# Reading the interface of a histidine phosphatase minibinder

The starting design is a 63-residue, three-helix minibinder set against a histidine phosphatase superfamily protein from unclassified archaea.

Target: MSEYKITRWDINDKIPKEGILLIRHGPREGGSFPTRTTPLSEEGRFATLNFGKQWDRHKPNCIVVSPVPRCSETGKLIKKGANWEISIYESNMLGNPGPFMVDLKLFEKTIKCPNHRDLRYYLRRHIEGYDVPGMLHRDLGSRRLLSDLTYFNDRGGLTLAISHDSIIAAILASDGNNAKPWPEPLCGATIRF

Starting design: MTVDEFEDELDKLMEELNKSGVSDEEGEKKIVELIKKFLDESDDDDDDEKKMKIIASFLQDRF

Backbone model:
Amino acid sequence: MSEYKITRWDINDKIPKEGILLIRHGPREGGSFPTRTTPLSEEGRFATLNFGKQWDRHKPNCIVVSPVPRCSETGKLIKKGANWEISIYESNMLGNPGPFMVDLKLFEKTIKCPNHRDLRYYLRRHIEGYDVPGMLHRDLGSRRLLSDLTYFNDRGGLTLAISHDSIIAAILASDGNNAKPWPEPLCGATIRF
Amino acid sequence: MTVDEFEDELDKLMEELNKSGVSDEEGEKKIVELIKKFLDESDDDDDDEKKMKIIASFLQDRF
């Protein structure tokens, strides 16, 4: 029996009173090919600030973010919009590198395979629960992240966590949810202990 | 190739791909080629954790 319950959450759903609210960063600058440094778009910054302004529930005890700059900025903008006096922490389990990539040499062999497979193919297989050399199994990596988030929720109440679409999709799938549709900006999952 | 040089080259490539309008499949082929080059040419003094962070960060927002 799982000690966690993971449920898809989108921006129109009620903000939970307790547990983890795990969401993707705000809208970013466009294109199919973001990098670590791709920033939030101007419209994305306004949308993210407004998400904080419209927060109508109990404030989180803290925010924890992927160290990727657009995730960090997302956390700061939500805090600013909501006018909170709470701490923002970083976690490498939420991104950079996240909880799934564990063996670069083995992953290198995967991408050097002579078959024409794009990176999205391997990532989709991983999210669907298949083994991908170099990555932890979806369920094992998901438990790594969930254990980390438990430390940040040690006082109870709500913790707001900011991460990335592929990580959140894997977390959703690990508890029997559909991974699709892929998480939209500021959408994701709730995690109940 | 250093980790910083790789990240700069990756940023340049991504910008070019986004402007060119190539298919996701064609763009990802070019990205894989750059990752392979980096892994073949990377400085032995750079640790695997640093390399992993950059490659994993690239993979985290692919949908």
């Amino acid at each position: 029996m799982s000690e966690y319950k993971i449920t898809r959450w989108d921006i129109n759903d009620k903000i939970p009173k307790e547990g983890i609210l795990l969401i993707r960063h705000g809208p970013r600058e466009g294109g199919s090919f973001p990098t670590r440094t791709t920033p939030l778009s101007e419209e994305g910054r306004f949308a993210t600030l407004n998400f904080g302004k419209q927060w109508d529930r109990h404030k989180p005890n803290c925010i924890v973010v992927s160290p990727v700059p657009r995730c960090s900025e997302t956390g700061k903008l939500i805090k600013k919009g909501a006018n909170w006096e709470i701490s923002i922490y970083e976690s490498n389990m939420l991104g950079n590198p996240g909880p799934f990539m564990v063996d670069l040499k083995l992953f290198e062999k995967t991408i050097k395979c002579p078959n024409h497979r794009d990176l999205r193919y391997y990532l989709r297989r991983h999210i669907e629960g298949y083994d991908v050399p170099g990555m932890l199994h979806r369920d094992l990596g998901s438990r790594r992240l969930l254990s980390d988030l438990t430390y940040f929720n040690d006082r109870g109440g709500l913790t707001l966590a900011i991460s990335h679409d592929s990580i959140i999709a894997a977390i959703l799938a690990s508890d029997g949810n559909n991974a699709k549709p892929w998480p939209e900006p500021l959408c994701g999952a709730t995690i109940r202990f | 190739m250093t980790v910083d040089e790789f990240e700069d080259e990756l940023d340049k490539l991504m910008e070019e791909l986004n402007k060119s309008g190539v298919s996701d499949e064609e763009g990802e082929k070019k990205i894989v080629e750059l990752i392979k080059k980096f892994l073949d040419e990377s400085d032995d003094d750079d640790d695997d954790e640093k390399k992993m962070k950059i490659i994993a960060s690239f993979l985290q927002d692919r949908f």

The binder's first helix lies along the target loop carrying F33 and T35. Its second crosses target I111, K112 and L119, while its third runs past target P97 and M101 toward H164, leaving the last residue beside W182. All structures and binding effects described here are computational predictions rather than laboratory measurements.

Each trial alters the parent, meaning the best design so far.

## Trial 1: L10→M and K53→W

Problem: Tell me if L10→M with K53→W compromises binding.

Solution: No, predicted binding is intact, and the parent stays. In helix 1, methionine only grazes target T35, as leucine does. In helix 3, tryptophan rests on the same target N96 and P97 as lysine, so its extra bulk finds no new partner.

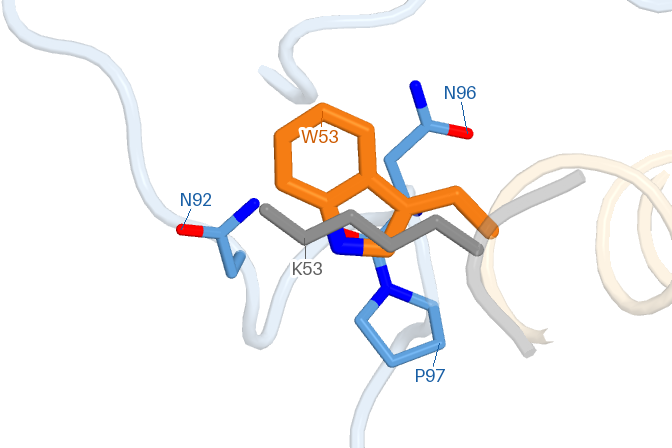
K53→W beside target N92, N96 and P97, with the old side chain gray, the new one orange and target residues blue. Throughout, dashed lines are the polar contacts of just the one model drawn; the text counts only contacts that most of the models share.

## Trial 2: L59→F and F63→L

Problem: Would L59→F with F63→L be considered affinity-maturing?

Solution: Yes, predicted affinity matures, and both changes carry forward. In helix 3, L59 touches target F107 and L119; phenylalanine keeps these and adds M101, Y122, L123 and M135. At the binder's tip, L63 gives up packing on target R120 and R124 but retains L123, I127 and W182. Filling the hydrophobic pocket around position 59 plausibly helps, though neither change is tested alone.

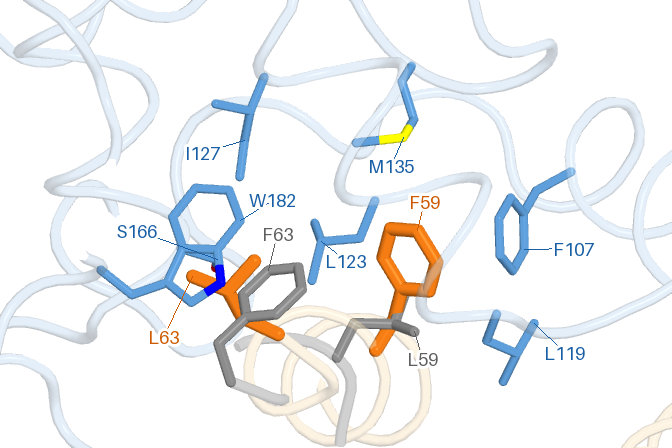
L59→F and F63→L among target F107, L119, L123, I127, M135 and W182.

## Trial 3: F58→L and L63→V

Problem: Does F58→L with L63→V improve binding?

Solution: No, the prediction is roughly neutral, so the parent stays. Leucine at 58 in helix 3 still meets target L119. The shorter V63 loses target L123, I127, D165 and S166, packing only on W182. Binder F59 gains a backbone hydrogen bond to target S166, which may offset some of that loss.

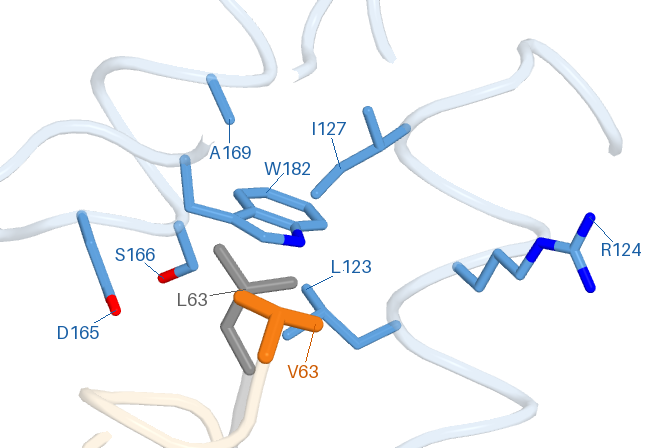
L63→V near target L123, I127, D165, S166 and W182.

## Trial 4: Q60→M and R62→G

Problem: Would you expect Q60→M with R62→G to loosen the binder's hold?

Solution: Yes, the modelled hold loosens, and the pair is dropped. Both sit at the end of helix 3. M60 trades glutamine's hydrogen bond to target H164 for packing on F100, L123 and M135. G62 loses arginine's packing on target F33 and its hydrogen bond to the S32 backbone, and glycine also tends to destabilise helices. Either change could be responsible.

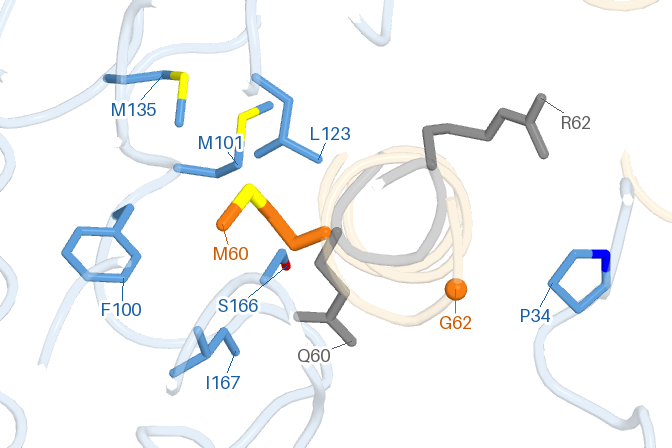
Q60→M and R62→G with target P34, F100, L123, M135 and S166.

## Trial 5: L63→V

Problem: Characterise the binding outcome of L63→V alone.

Solution: Predicted binding is severely impaired, and the parent stays. Valine again keeps only target W182, suggesting that it is too short to span the patch toward L123 and I127. The same change is tolerated alongside F58→L in trial 3, a difference the contacts do not clearly explain.

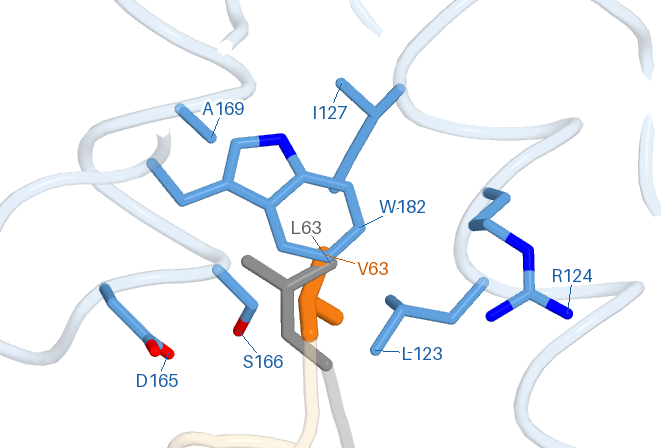
L63→V with target L123, R124, I127 and W182.

## Trial 6: E28→Q and F59→Y

Problem: Tell me if E28→Q with F59→Y compromises binding.

Solution: Yes, computed binding is compromised, and neither change is kept. In helix 2, Q28 loses glutamate's packing on target L119 and its hydrogen bond to that residue's backbone. Y59 loses target F107, L119 and Y122, perhaps because a hydroxyl sits poorly in this oily pocket. Both changes retreat from L119, and their effects cannot be separated.

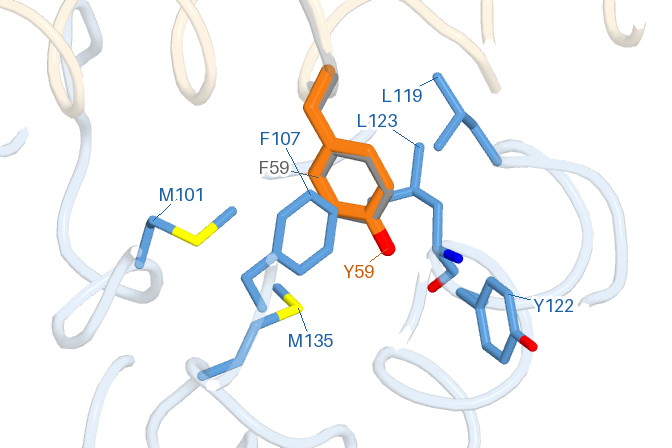
F59→Y among target M101, F107, L119, Y122, L123 and M135.

## Trial 7: D61→G and L63→M

Problem: Would D61→G with L63→M be considered affinity-maturing?

Solution: No, predicted affinity erodes sharply, so the parent stays. Near the end of helix 3, D61 forms a salt bridge with target R70 and a hydrogen bond to H164; glycine can offer neither. M63 touches target R120 and W182 but leaves L123 and I127. Losing two neighbouring anchors together may account for the size of the drop.

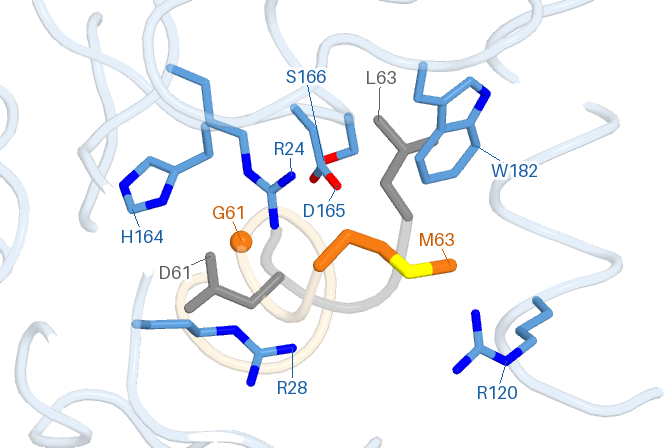
D61→G and L63→M near target R24, R120, H164 and W182, with the old binder laid onto the new pose.

## Trial 8: L39→W and D61→N

Problem: Does L39→W with D61→N improve binding?

Solution: No, it makes predicted binding worse, and the pair is set aside. In helix 2, W39 leaves target L104, keeps E108 and picks up I111 and K112. N61 preserves the hydrogen bond to target H164 but, being neutral, loses the R70 salt bridge. The missing charge is a plausible cause, although the tryptophan may contribute.

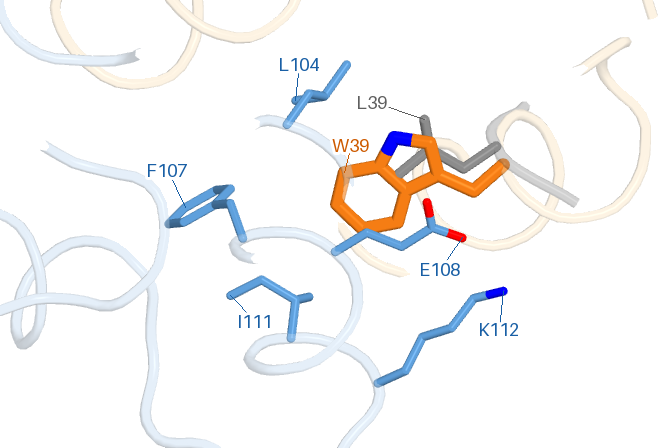
L39→W beside target L104, E108, I111 and K112.

## Trial 9: K36→F and M52→L

Problem: Would you expect K36→F with M52→L to loosen the binder's hold?

Solution: No, the modelled hold tightens, and both changes join the parent. In helix 2, K36 lies against target K112, itself positive. Phenylalanine removes that charge and spreads over target E108, I111 and K112. In helix 3, L52 keeps methionine's contacts with target P97, M101 and L104 while shedding V102 and D103. The broader packing at 36 is an appealing explanation, but the credit belongs to the pair.

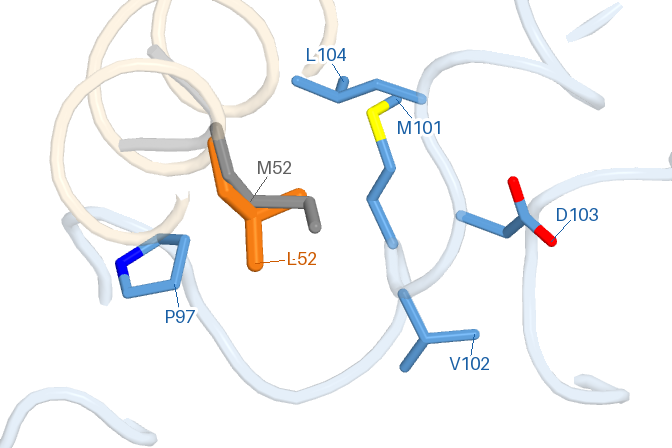
M52→L against target P97, M101, V102, D103 and L104.

## Trial 10: K51→A

Problem: Characterise the binding outcome of K51→A.

Solution: Predicted binding improves, and A51 carries forward. This helix 3 position only brushes target L104, before and after, so direct contacts do not explain the gain. Alanine's strong preference for helices may steady the binder. Farther along, binder L63 gains packing on target I127 and loses a backbone hydrogen bond to R124.

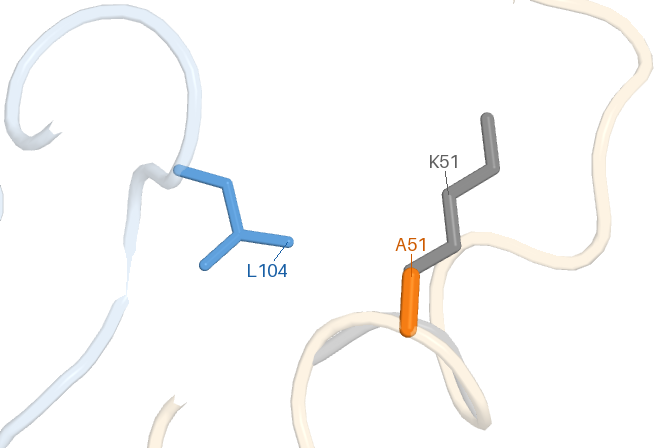
K51→A next to target L104.

## Trial 11: D61→H

Problem: Tell me if D61→H compromises binding.

Solution: Yes, it is predicted to weaken binding, and the parent stays. Histidine packs against target H164 and hydrogen bonds to it, but gives up P34 and the R70 salt bridge. Glycine, asparagine and now histidine all lose that bridge, and this single change supports the inference that the negative charge matters, even with target D165 nearby.

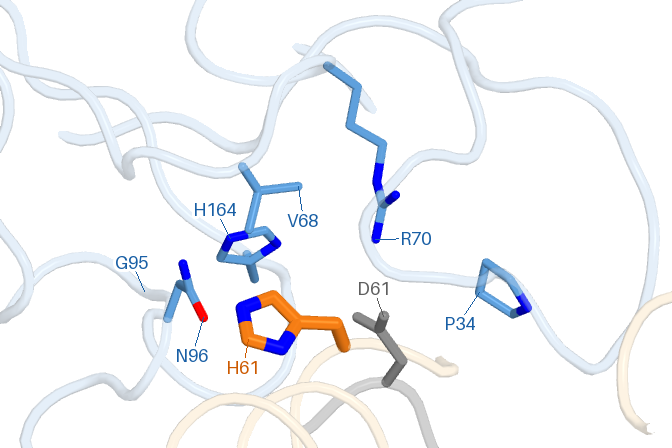
D61→H near target P34, R70 and H164.

## Trial 12: I31→K

Problem: Would I31→K be considered affinity-maturing?

Solution: No, computed affinity falls steeply, and the change is dropped. I31 in helix 2 packs on target F33, alongside binder M14 and L17. Lysine abandons that ring and scarcely reaches target L119, while binder E28 also loses its hold on L119. A charge probably disrupts this hydrophobic cluster.

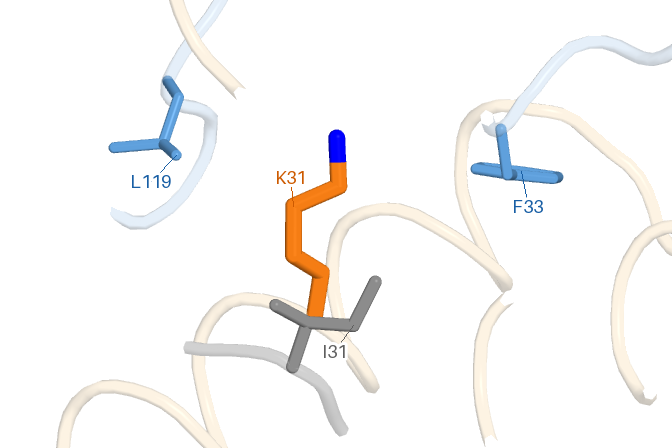
I31→K with target F33 and L119.

## Trial 13: E28→D and K53→L

Problem: Does E28→D with K53→L improve binding?

Solution: No, predicted binding is far worse, so the parent stays. The shorter D28 gains a salt bridge with target R120, but sits near negative D118 and loses both the packing and the backbone hydrogen bond at L119. L53 keeps lysine's contacts with target N96 and P97. Position 28 looks the likelier cause, since glutamine there also loses L119, but neither trial isolates it.

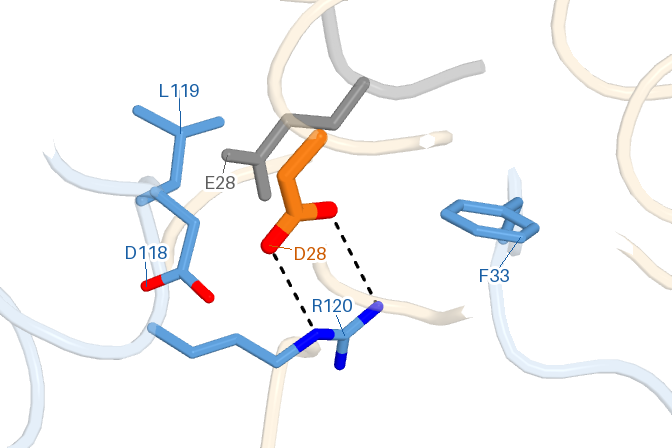
E28→D near target F33, D118, L119 and R120.

## Trial 14: A51→G and F58→W

Problem: Would you expect A51→G with F58→W to loosen the binder's hold?

Solution: Yes, the predicted hold loosens, and neither change is kept. G51 still only skims target L104, and W58 meets L119 just as phenylalanine does. Binder R62, however, loses its packing on target F33 and L119. Glycine may soften helix 3, or the larger ring may displace its neighbour.

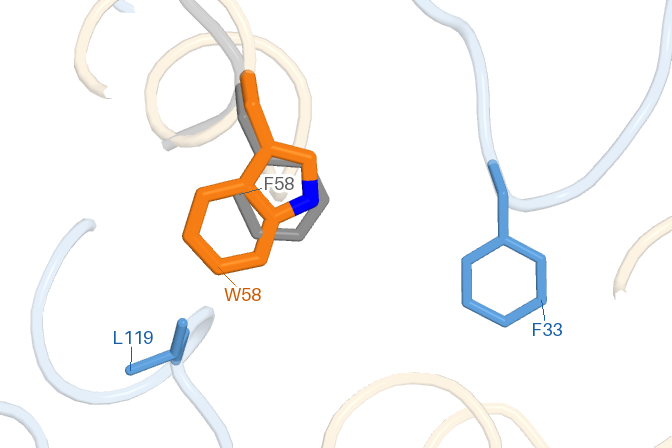
F58→W beside target F33 and L119.

## Trial 15: D45→E and K53→F

Problem: Characterise the binding outcome of D45→E with K53→F.

Solution: Modelled binding is impaired, and the parent stays. Position 45 lies in a binder loop with no lasting target contact in either form. F53 rests on target N96 and P97, like every residue tried there. The contacts leave this decline unexplained.

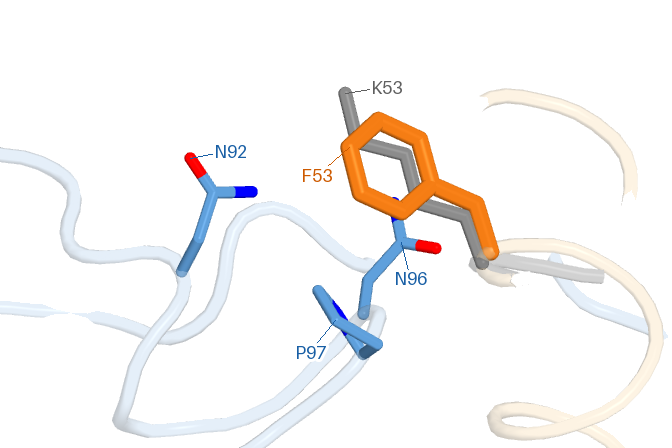
K53→F beside target N92, N96 and P97.

## The resulting design

The best design is the one from trial 10, carrying K36→F, K51→A, M52→L, L59→F and F63→L. It is predicted to bind far better than the start, with a confidently modelled interface.

Final design: MTVDEFEDELDKLMEELNKSGVSDEEGEKKIVELIFKFLDESDDDDDDEKALKIIASFFQDRL

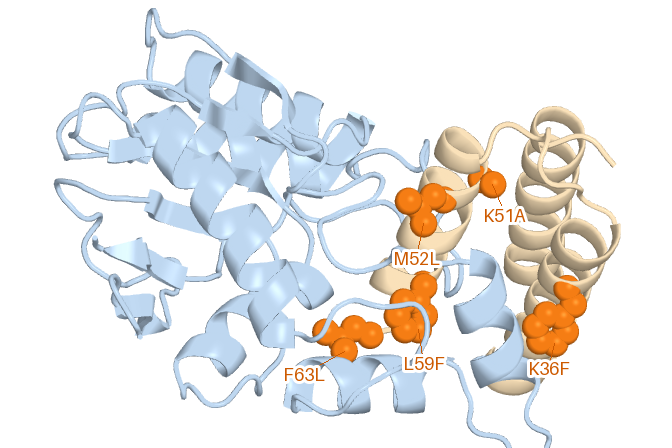
The whole final complex, with the target pale blue, the binder pale orange and side chains that differ from the start as orange spheres.

## What this target wants from a binder

The predictions favor well-fitted hydrophobic side chains: phenylalanine at 59 in the pocket lined by target M101, F107, L119 and L123, isoleucine at 31 against target F33, and leucine at 63 reaching target I127 and W182. Phenylalanine at 36 over target I111 and leucine at 52 against target M101 are favored as a pair, and alanine suits the marginal position 51.

They also favor keeping specific polar anchors, most clearly aspartate at 61 for target R70. Paired changes suggest retaining glutamate at 28 for the target's L119 backbone, glutamine at 60 beside target H164, and arginine at 62 for the target's S32 backbone.

On these predictions, avoid lysine at 31 and loss of the negative charge at 61, and be wary of shortening 63, adding a hydroxyl at 59 or placing glycine in helix 3. Larger rings at 39, 53 and 58 show no predicted benefit in the combinations tried.